# Fitting a nanobody to a DUF4189 domain

A tryptophan sits on a beta strand of the DUF4189 domain-containing protein from Lysobacter enzymogenes, among small residues such as glycine and alanine. That surface was the target for a 122-residue nanobody. Every structure and binding effect described here was predicted, not measured.

Target: MILRWGAVAGDDDGHWGMSESRRFRLQATREALKRCRENGGKGCRLAQVYGDSCVAIASDSNTASVLARQTREEAISAALKDCAGYAKGGECAIKYSACSQL

Starting nanobody: QVQLQESGGGLVQAGGSLRLSCAASGNIDGIYPTGWYRQAPGKEREFVASIVFKRFRNYADSVKGRFTISRDNAKNTVYLQMNSLKPEDTAVYYCAVIDLVYYPGSPRYAYWGQGTQVTVSS

A model of the two together, with the target as the first chain:
Amino acid sequence: MILRWGAVAGDDDGHWGMSESRRFRLQATREALKRCRENGGKGCRLAQVYGDSCVAIASDSNTASVLARQTREEAISAALKDCAGYAKGGECAIKYSACSQL
Amino acid sequence: QVQLQESGGGLVQAGGSLRLSCAASGNIDGIYPTGWYRQAPGKEREFVASIVFKRFRNYADSVKGRFTISRDNAKNTVYLQMNSLKPEDTAVYYCAVIDLVYYPGSPRYAYWGQGTQVTVSS
Repeated sequence: MILRWGAVAGDDDGHWGMSESRRFRLQATREALKRCRENGGKGCRLAQVYGDSCVAIASDSNTASVLARQTREEAISAALKDCAGYAKGGECAIKYSACSQL
Repeated sequence: QVQLQESGGGLVQAGGSLRLSCAASGNIDGIYPTGWYRQAPGKEREFVASIVFKRFRNYADSVKGRFTISRDNAKNTVYLQMNSLKPEDTAVYYCAVIDLVYYPGSPRYAYWGQGTQVTVSS
């Protein structure tokens, strides 16, 4: 049984929306999309839905990687590695990290 | 539940073109197709192209310069434009949503379409 959910949503223009520590997966997804739209996002889409785990966003000026793992440290490491593969020169930094459990 | 449906396959002469479409339907709030894969008879399914927001479009080496992936956000649809087709492009083409949901012990989470046949004759 997954106790807590979070989600990350975004659009093509760099607008993001996040939800953390929600009881239900659908609640987490709807809130992330809503926050993305409230931040001005058009065409917001889910990037990651995660339960009883942690998420990180790594990005540079043009690209972003959103990955979930069991721990915050693992999510951060995985997101940076994935972003570096796309960034062609490696200017990726962590923009966001969170865990679904309090 | 999300359902993915491919269309646009068929028989075409070498050097010809086809455009594949993949539409998502059902309870699709925020979910979209992220890429295309193909499988020829007797072979493993292989990556063709991906389109994920905030990422560069990515292509298998065998299709670079000939295939273009795009999307129509309003229709929640992803396209694969296939030009300069070769007999070796003959396969069933699938669209997919991959790695959207994670939790400890989860399998790799994926939605796959039913596939559309592309046959390229010489």

Numbering runs sequentially along each chain, without an antibody scheme. At the start, the nanobody's CDR1 loop lay against target R45 and L46, CDR2 reached W16, and CDR3 paired with the backbone of V49 and G51. Each step made substitutions in the baseline, the best design so far.

## Step 1: Positions 55, 99 and 103

R to F at position 55, D to K at 99 and Y to R at 103 ranked far lower. Binder R55 had formed a salt bridge with target D82, D99 had grazed Q48, and Y103 had rested on I2 and G51. No reliable pose emerged, so the cause stayed unclear.

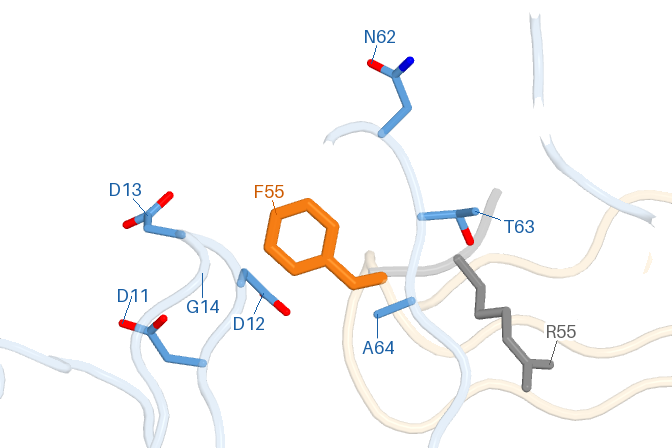
R to F at 55 near target D12, N62 and A64, with the old side chain gray, the new one orange and the target blue. Dashes in these pictures mark polar contacts in a single prediction; only those that persist from model to model count as bonds in the text.

## Step 2: Positions 32, 54 and 55

Y to F at position 32, K to G at 54 and R to K at 55 ranked higher and became the baseline. Binder F32 still lay against target R45. G54 gave up the lysine's hold on D12 and A64, while K55 traded D82 and Y86 for a backbone hydrogen bond with N62.

Binder F53 took over the backbone bond to target A64, and V52 and N58 met Y86. Glycine's flexibility may have let CDR2 resettle, though no substitution was tested alone.

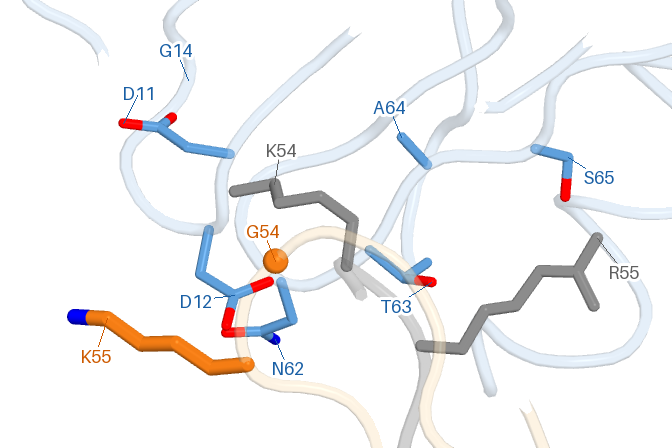
K to G at 54 and R to K at 55, beside target D12, N62 and A64.

## Step 3: Positions 52 and 99

With V to I at position 52 and D to Y at 99, the design ranked far lower. Binder I52 left target Y86 and made a backbone hydrogen bond to R45, while Y99 still only skimmed Q48. Backbone bonds to target L46 and A64 disappeared, suggesting that added bulk had displaced the loops.

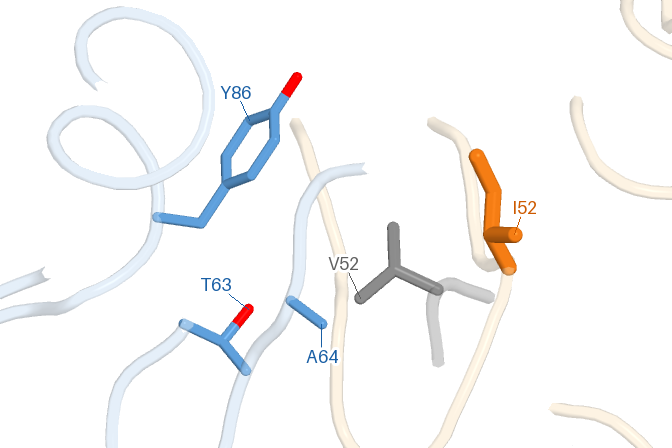
V to I at 52, with target T63, A64 and Y86.

## Step 4: Positions 53, 54 and 102

F to D at position 53, G to K at 54 and Y to W at 102 ranked far lower. Binder F53 had covered target W16 and A47, G54 had brushed D12, and Y102 had lain across S53, A68 and R69. The variant could not be placed with confidence. Putting a charge against nonpolar W16 was one plausible cost.

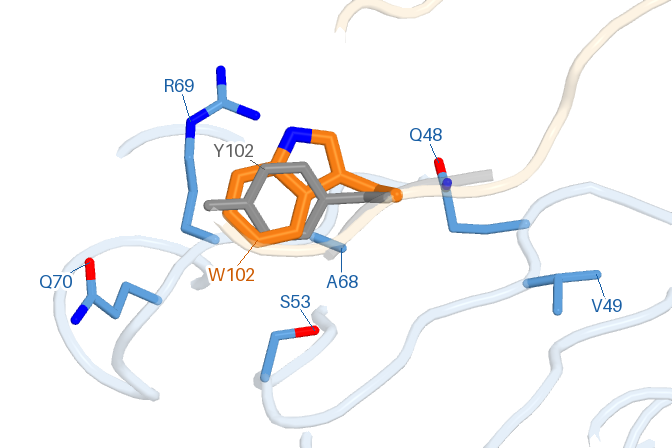
Y to W at 102, near target S53, A68 and R69.

## Step 5: Positions 56 and 100

The pairing of F to Y at position 56 and L to Q at 100 ranked lower. Binder Y56 kept target Y86 and added T63 and K88. Q100 retained its backbone bond with V49 but lost leucine's contact with L46, a greasy neighbor probably ill suited to a polar amide.

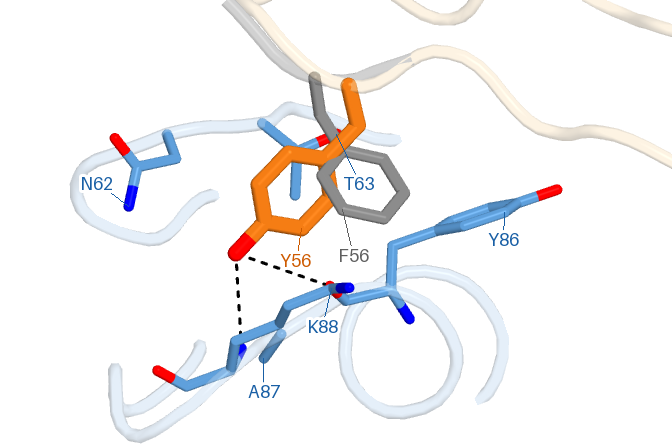
F to Y at 56, among target T63, Y86 and K88.

## Step 6: Positions 32, 99 and 101

F to L at position 32, D to T at 99 and V to T at 101 ranked far lower. Binder L32 stayed on target R45, and T99 lost its faint touch on Q48. T101 gained packing against W5 and a hydrogen bond to R25. Elsewhere, binder G30 lost its backbone bond with target L46, which may have outweighed those gains.

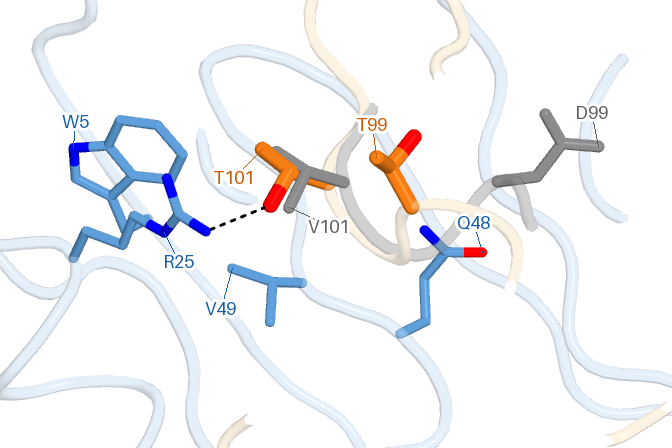
V to T at 101 and D to T at 99, with target W5, R25 and Q48.

## Step 7: Positions 31, 52 and 103

A variant with I to F at position 31, V to D at 52 and Y to I at 103 ranked far lower. Binder F31 remained marginal at target L46, D52 left Y86, and I103 kept I2 while exchanging G51 for W5. CDR2 also lost its backbone bonds to target N62 and A64, perhaps because aspartate fitted poorly where valine had packed.

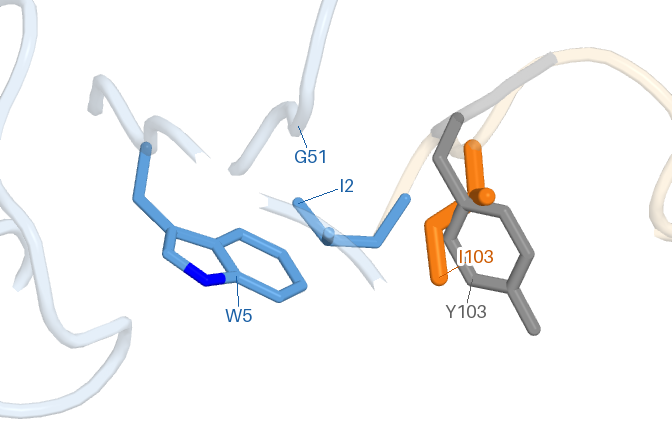
Y to I at 103, beside target I2, W5 and G51.

## Step 8: Positions 55 and 100

K to D at position 55 and L to Q at 100 ranked far lower. Binder D55 lost the backbone bond with target N62, and Q100 again let go of L46. The drop exceeded that of step 5, possibly because the new aspartate sat near the target's like-charged D12.

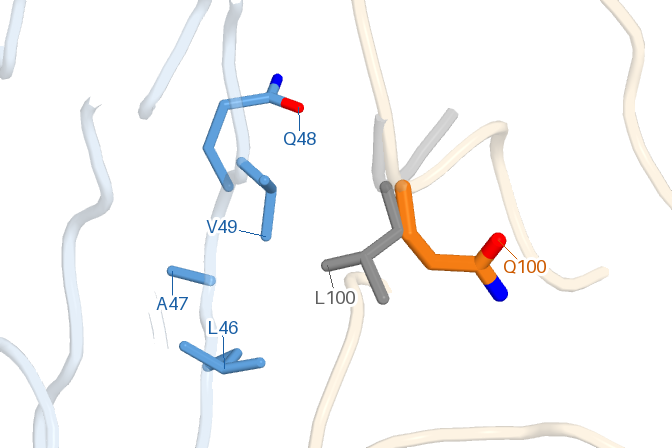
L to Q at 100, along target L46 to V49.

## Step 9: Positions 29 and 54

After D to W at position 29 and G to Y at 54, the design ranked lower. Binder W29 replaced a salt bridge to target R30 with packing against L26, T29 and R30. Y54's backbone bonded to D12, but CDR2's backbone bonds with N62 and A64 vanished, consistent with that loop preferring glycine.

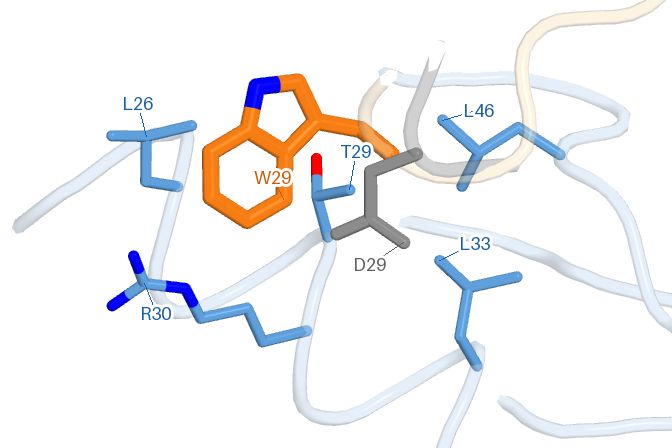
D to W at 29, against target L26, T29 and R30.

## Step 10: Positions 55 and 58

K to R at position 55 and N to D at 58 ranked lower. Binder R55 recovered target D82 and Y86 and bonded to S65, giving up N62. D58 slipped almost clear of Y86, and binder D29 lost its salt bridge with target R30. The restored arginine apparently could not offset these losses.

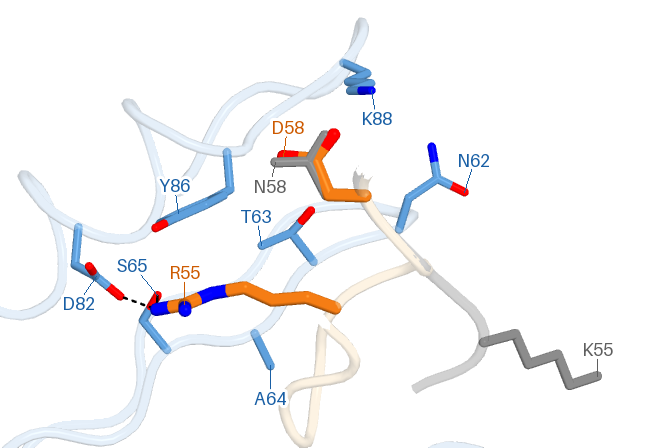
K to R at 55 and N to D at 58 near target S65, D82 and Y86, with the old binder laid onto the new pose.

## Step 11: Positions 53 and 102

F to L at position 53 and Y to F at 102 ranked higher, and both were carried forward. Binder L53 kept target W16 and A47 and reached I57 and V66, relinquishing G10, R45 and the backbone bond with A64. Branched leucine may have fitted this hydrophobic patch better than a flat ring.

Binder F102 lost the hydrogen bond to target Q70 but preserved its packing and backbone pairing. Binder V52 moved onto target A64, and framework F47 met Y86. Neither substitution could be credited alone.

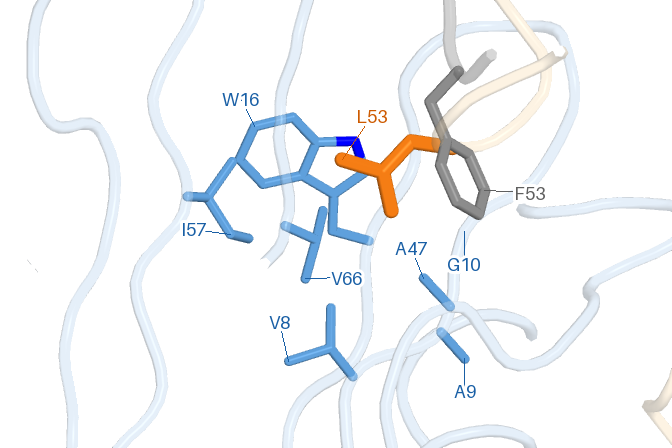
F to L at 53, among target W16, A47, I57 and V66.

## Step 12: Positions 29, 32 and 101

Combining D to E at position 29, F to L at 32 and V to I at 101 gave a design that ranked far lower. Binder E29 gained a salt bridge with target R30 and touched L33, while L32 and I101 stayed on R45 and R25, respectively. These contacts did not explain the fall, although L32 had also featured in step 6.

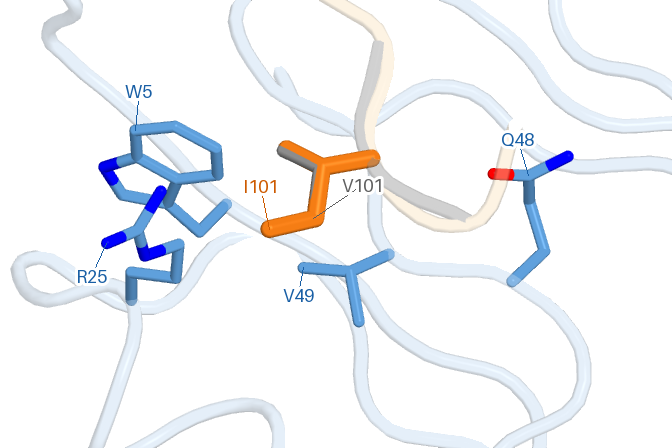
V to I at 101, near target W5 and R25.

## Step 13: Positions 31, 102 and 104

I to D at position 31, F to I at 102 and P to Y at 104 ranked far lower. Binder I31 had grazed target R45 and L46, F102 had covered A68 and R69, and P104 had rested on D52 and Q70. No dependable pose remained. Removing both a ring and a rigid proline may have unsettled CDR3.

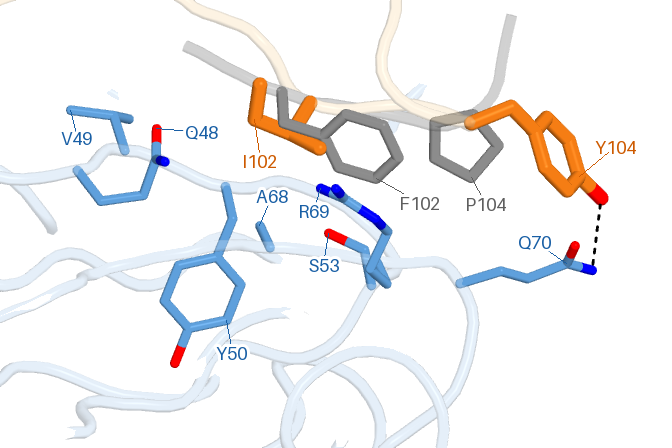
F to I at 102 and P to Y at 104, with target S53, R69 and Q70.

## Step 14: Positions 58 and 103

Together, N to A at position 58 and Y to W at 103 ranked far lower. Binder A58 lacked the amide that had hydrogen-bonded to target T63 and A64, and it scarcely reached Y86. W103 kept I2 and G51 but lost W5. Either loss could have mattered.

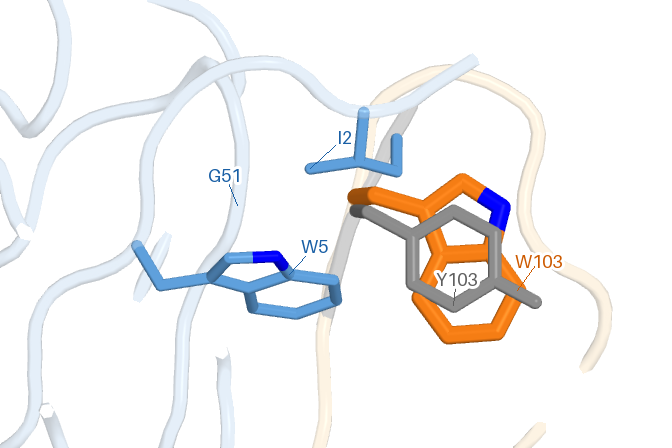
Y to W at 103, beside target I2, W5 and G51.

## Step 15: Positions 30 and 99

G to D at position 30 and D to L at 99 ranked far lower. The backbones of binder G30 and D99 had bonded to target L46 and Q48, respectively. The variant yielded no trustworthy pose, perhaps because a side chain at 30 crowded the strand.

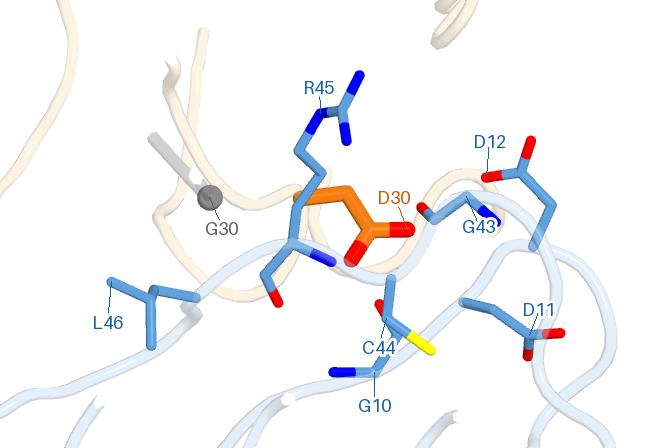
G to D at 30 near target R45 and L46, with the variant laid onto the earlier pose.

## Step 16: Positions 30 and 53

With G to F at position 30 and L to Y at 53, the nanobody ranked far lower. Binder F30 leaned on target L46 and V49 but lost the backbone bond. Y53 kept W16 and A47 without reaching I57 or V66, and neighboring CDR2 residues left A64. Both rings may have been too bulky.

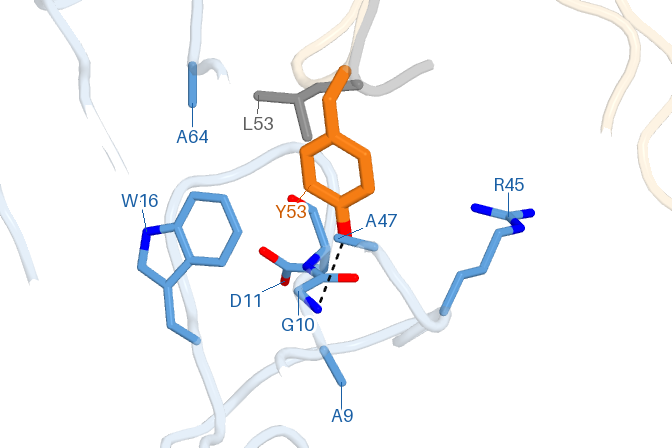
L to Y at 53 near target W16 and A47, with the old binder laid onto the new pose.

## Step 17: Positions 56 and 102

F to K at position 56 and F to W at 102 ranked far lower. Binder K56 abandoned the packing against target S59, N62, T63 and A64 and approached K88, where repulsion was likely. W102 kept its contacts and added Q70, but the pose shifted and binder G30 lost its bond with target L46.

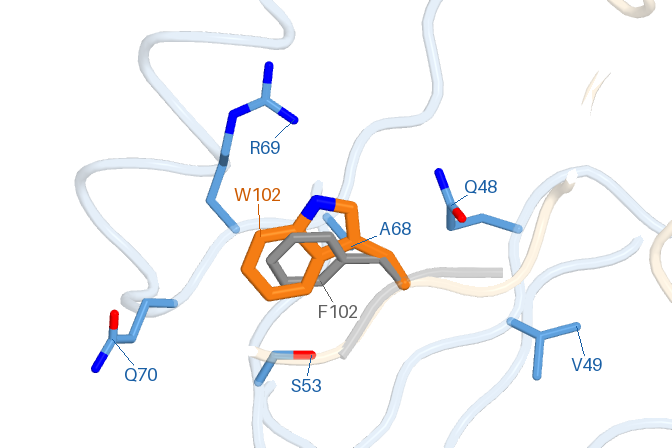
F to W at 102, with target A68, R69 and Q70.

## What this target wants

The best design came from step 11. It carried F32, L53, G54, K55 and F102 and ranked far higher than the start, with a confidently predicted interface.

Final nanobody: QVQLQESGGGLVQAGGSLRLSCAASGNIDGIFPTGWYRQAPGKEREFVASIVLGKFRNYADSVKGRFTISRDNAKNTVYLQMNSLKPEDTAVYYCAVIDLVFYPGSPRYAYWGQGTQVTVSS

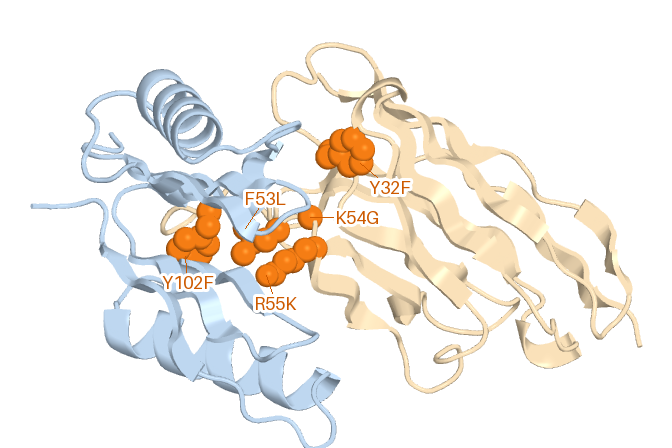
The final complex, with the target pale blue, the binder pale orange and side chains that differ from the start as orange spheres.

The predictions favor backbone pairing along the target's L46 to G51 strand, supplied by binder G30, L100 and F102. They also favor nonpolar side chains of the right size: leucine at binder position 53 for target W16, A47, I57 and V66, leucine at 100 for L46, and phenylalanine at 102 for A68 and R69. Around these, the preferred design kept rings at 32, 56 and 103, valine at 52, glycine at 54, and asparagine at 58 for hydrogen bonds to target T63 and A64.

Because substitutions always came in groups, the warnings are tentative. The predictions argue against side chains at binder position 30, polar replacements at 53 or 100, tryptophan at 102, and like charges near target D12 or K88. New contacts did not help when they came with the loss of backbone pairing to target L46.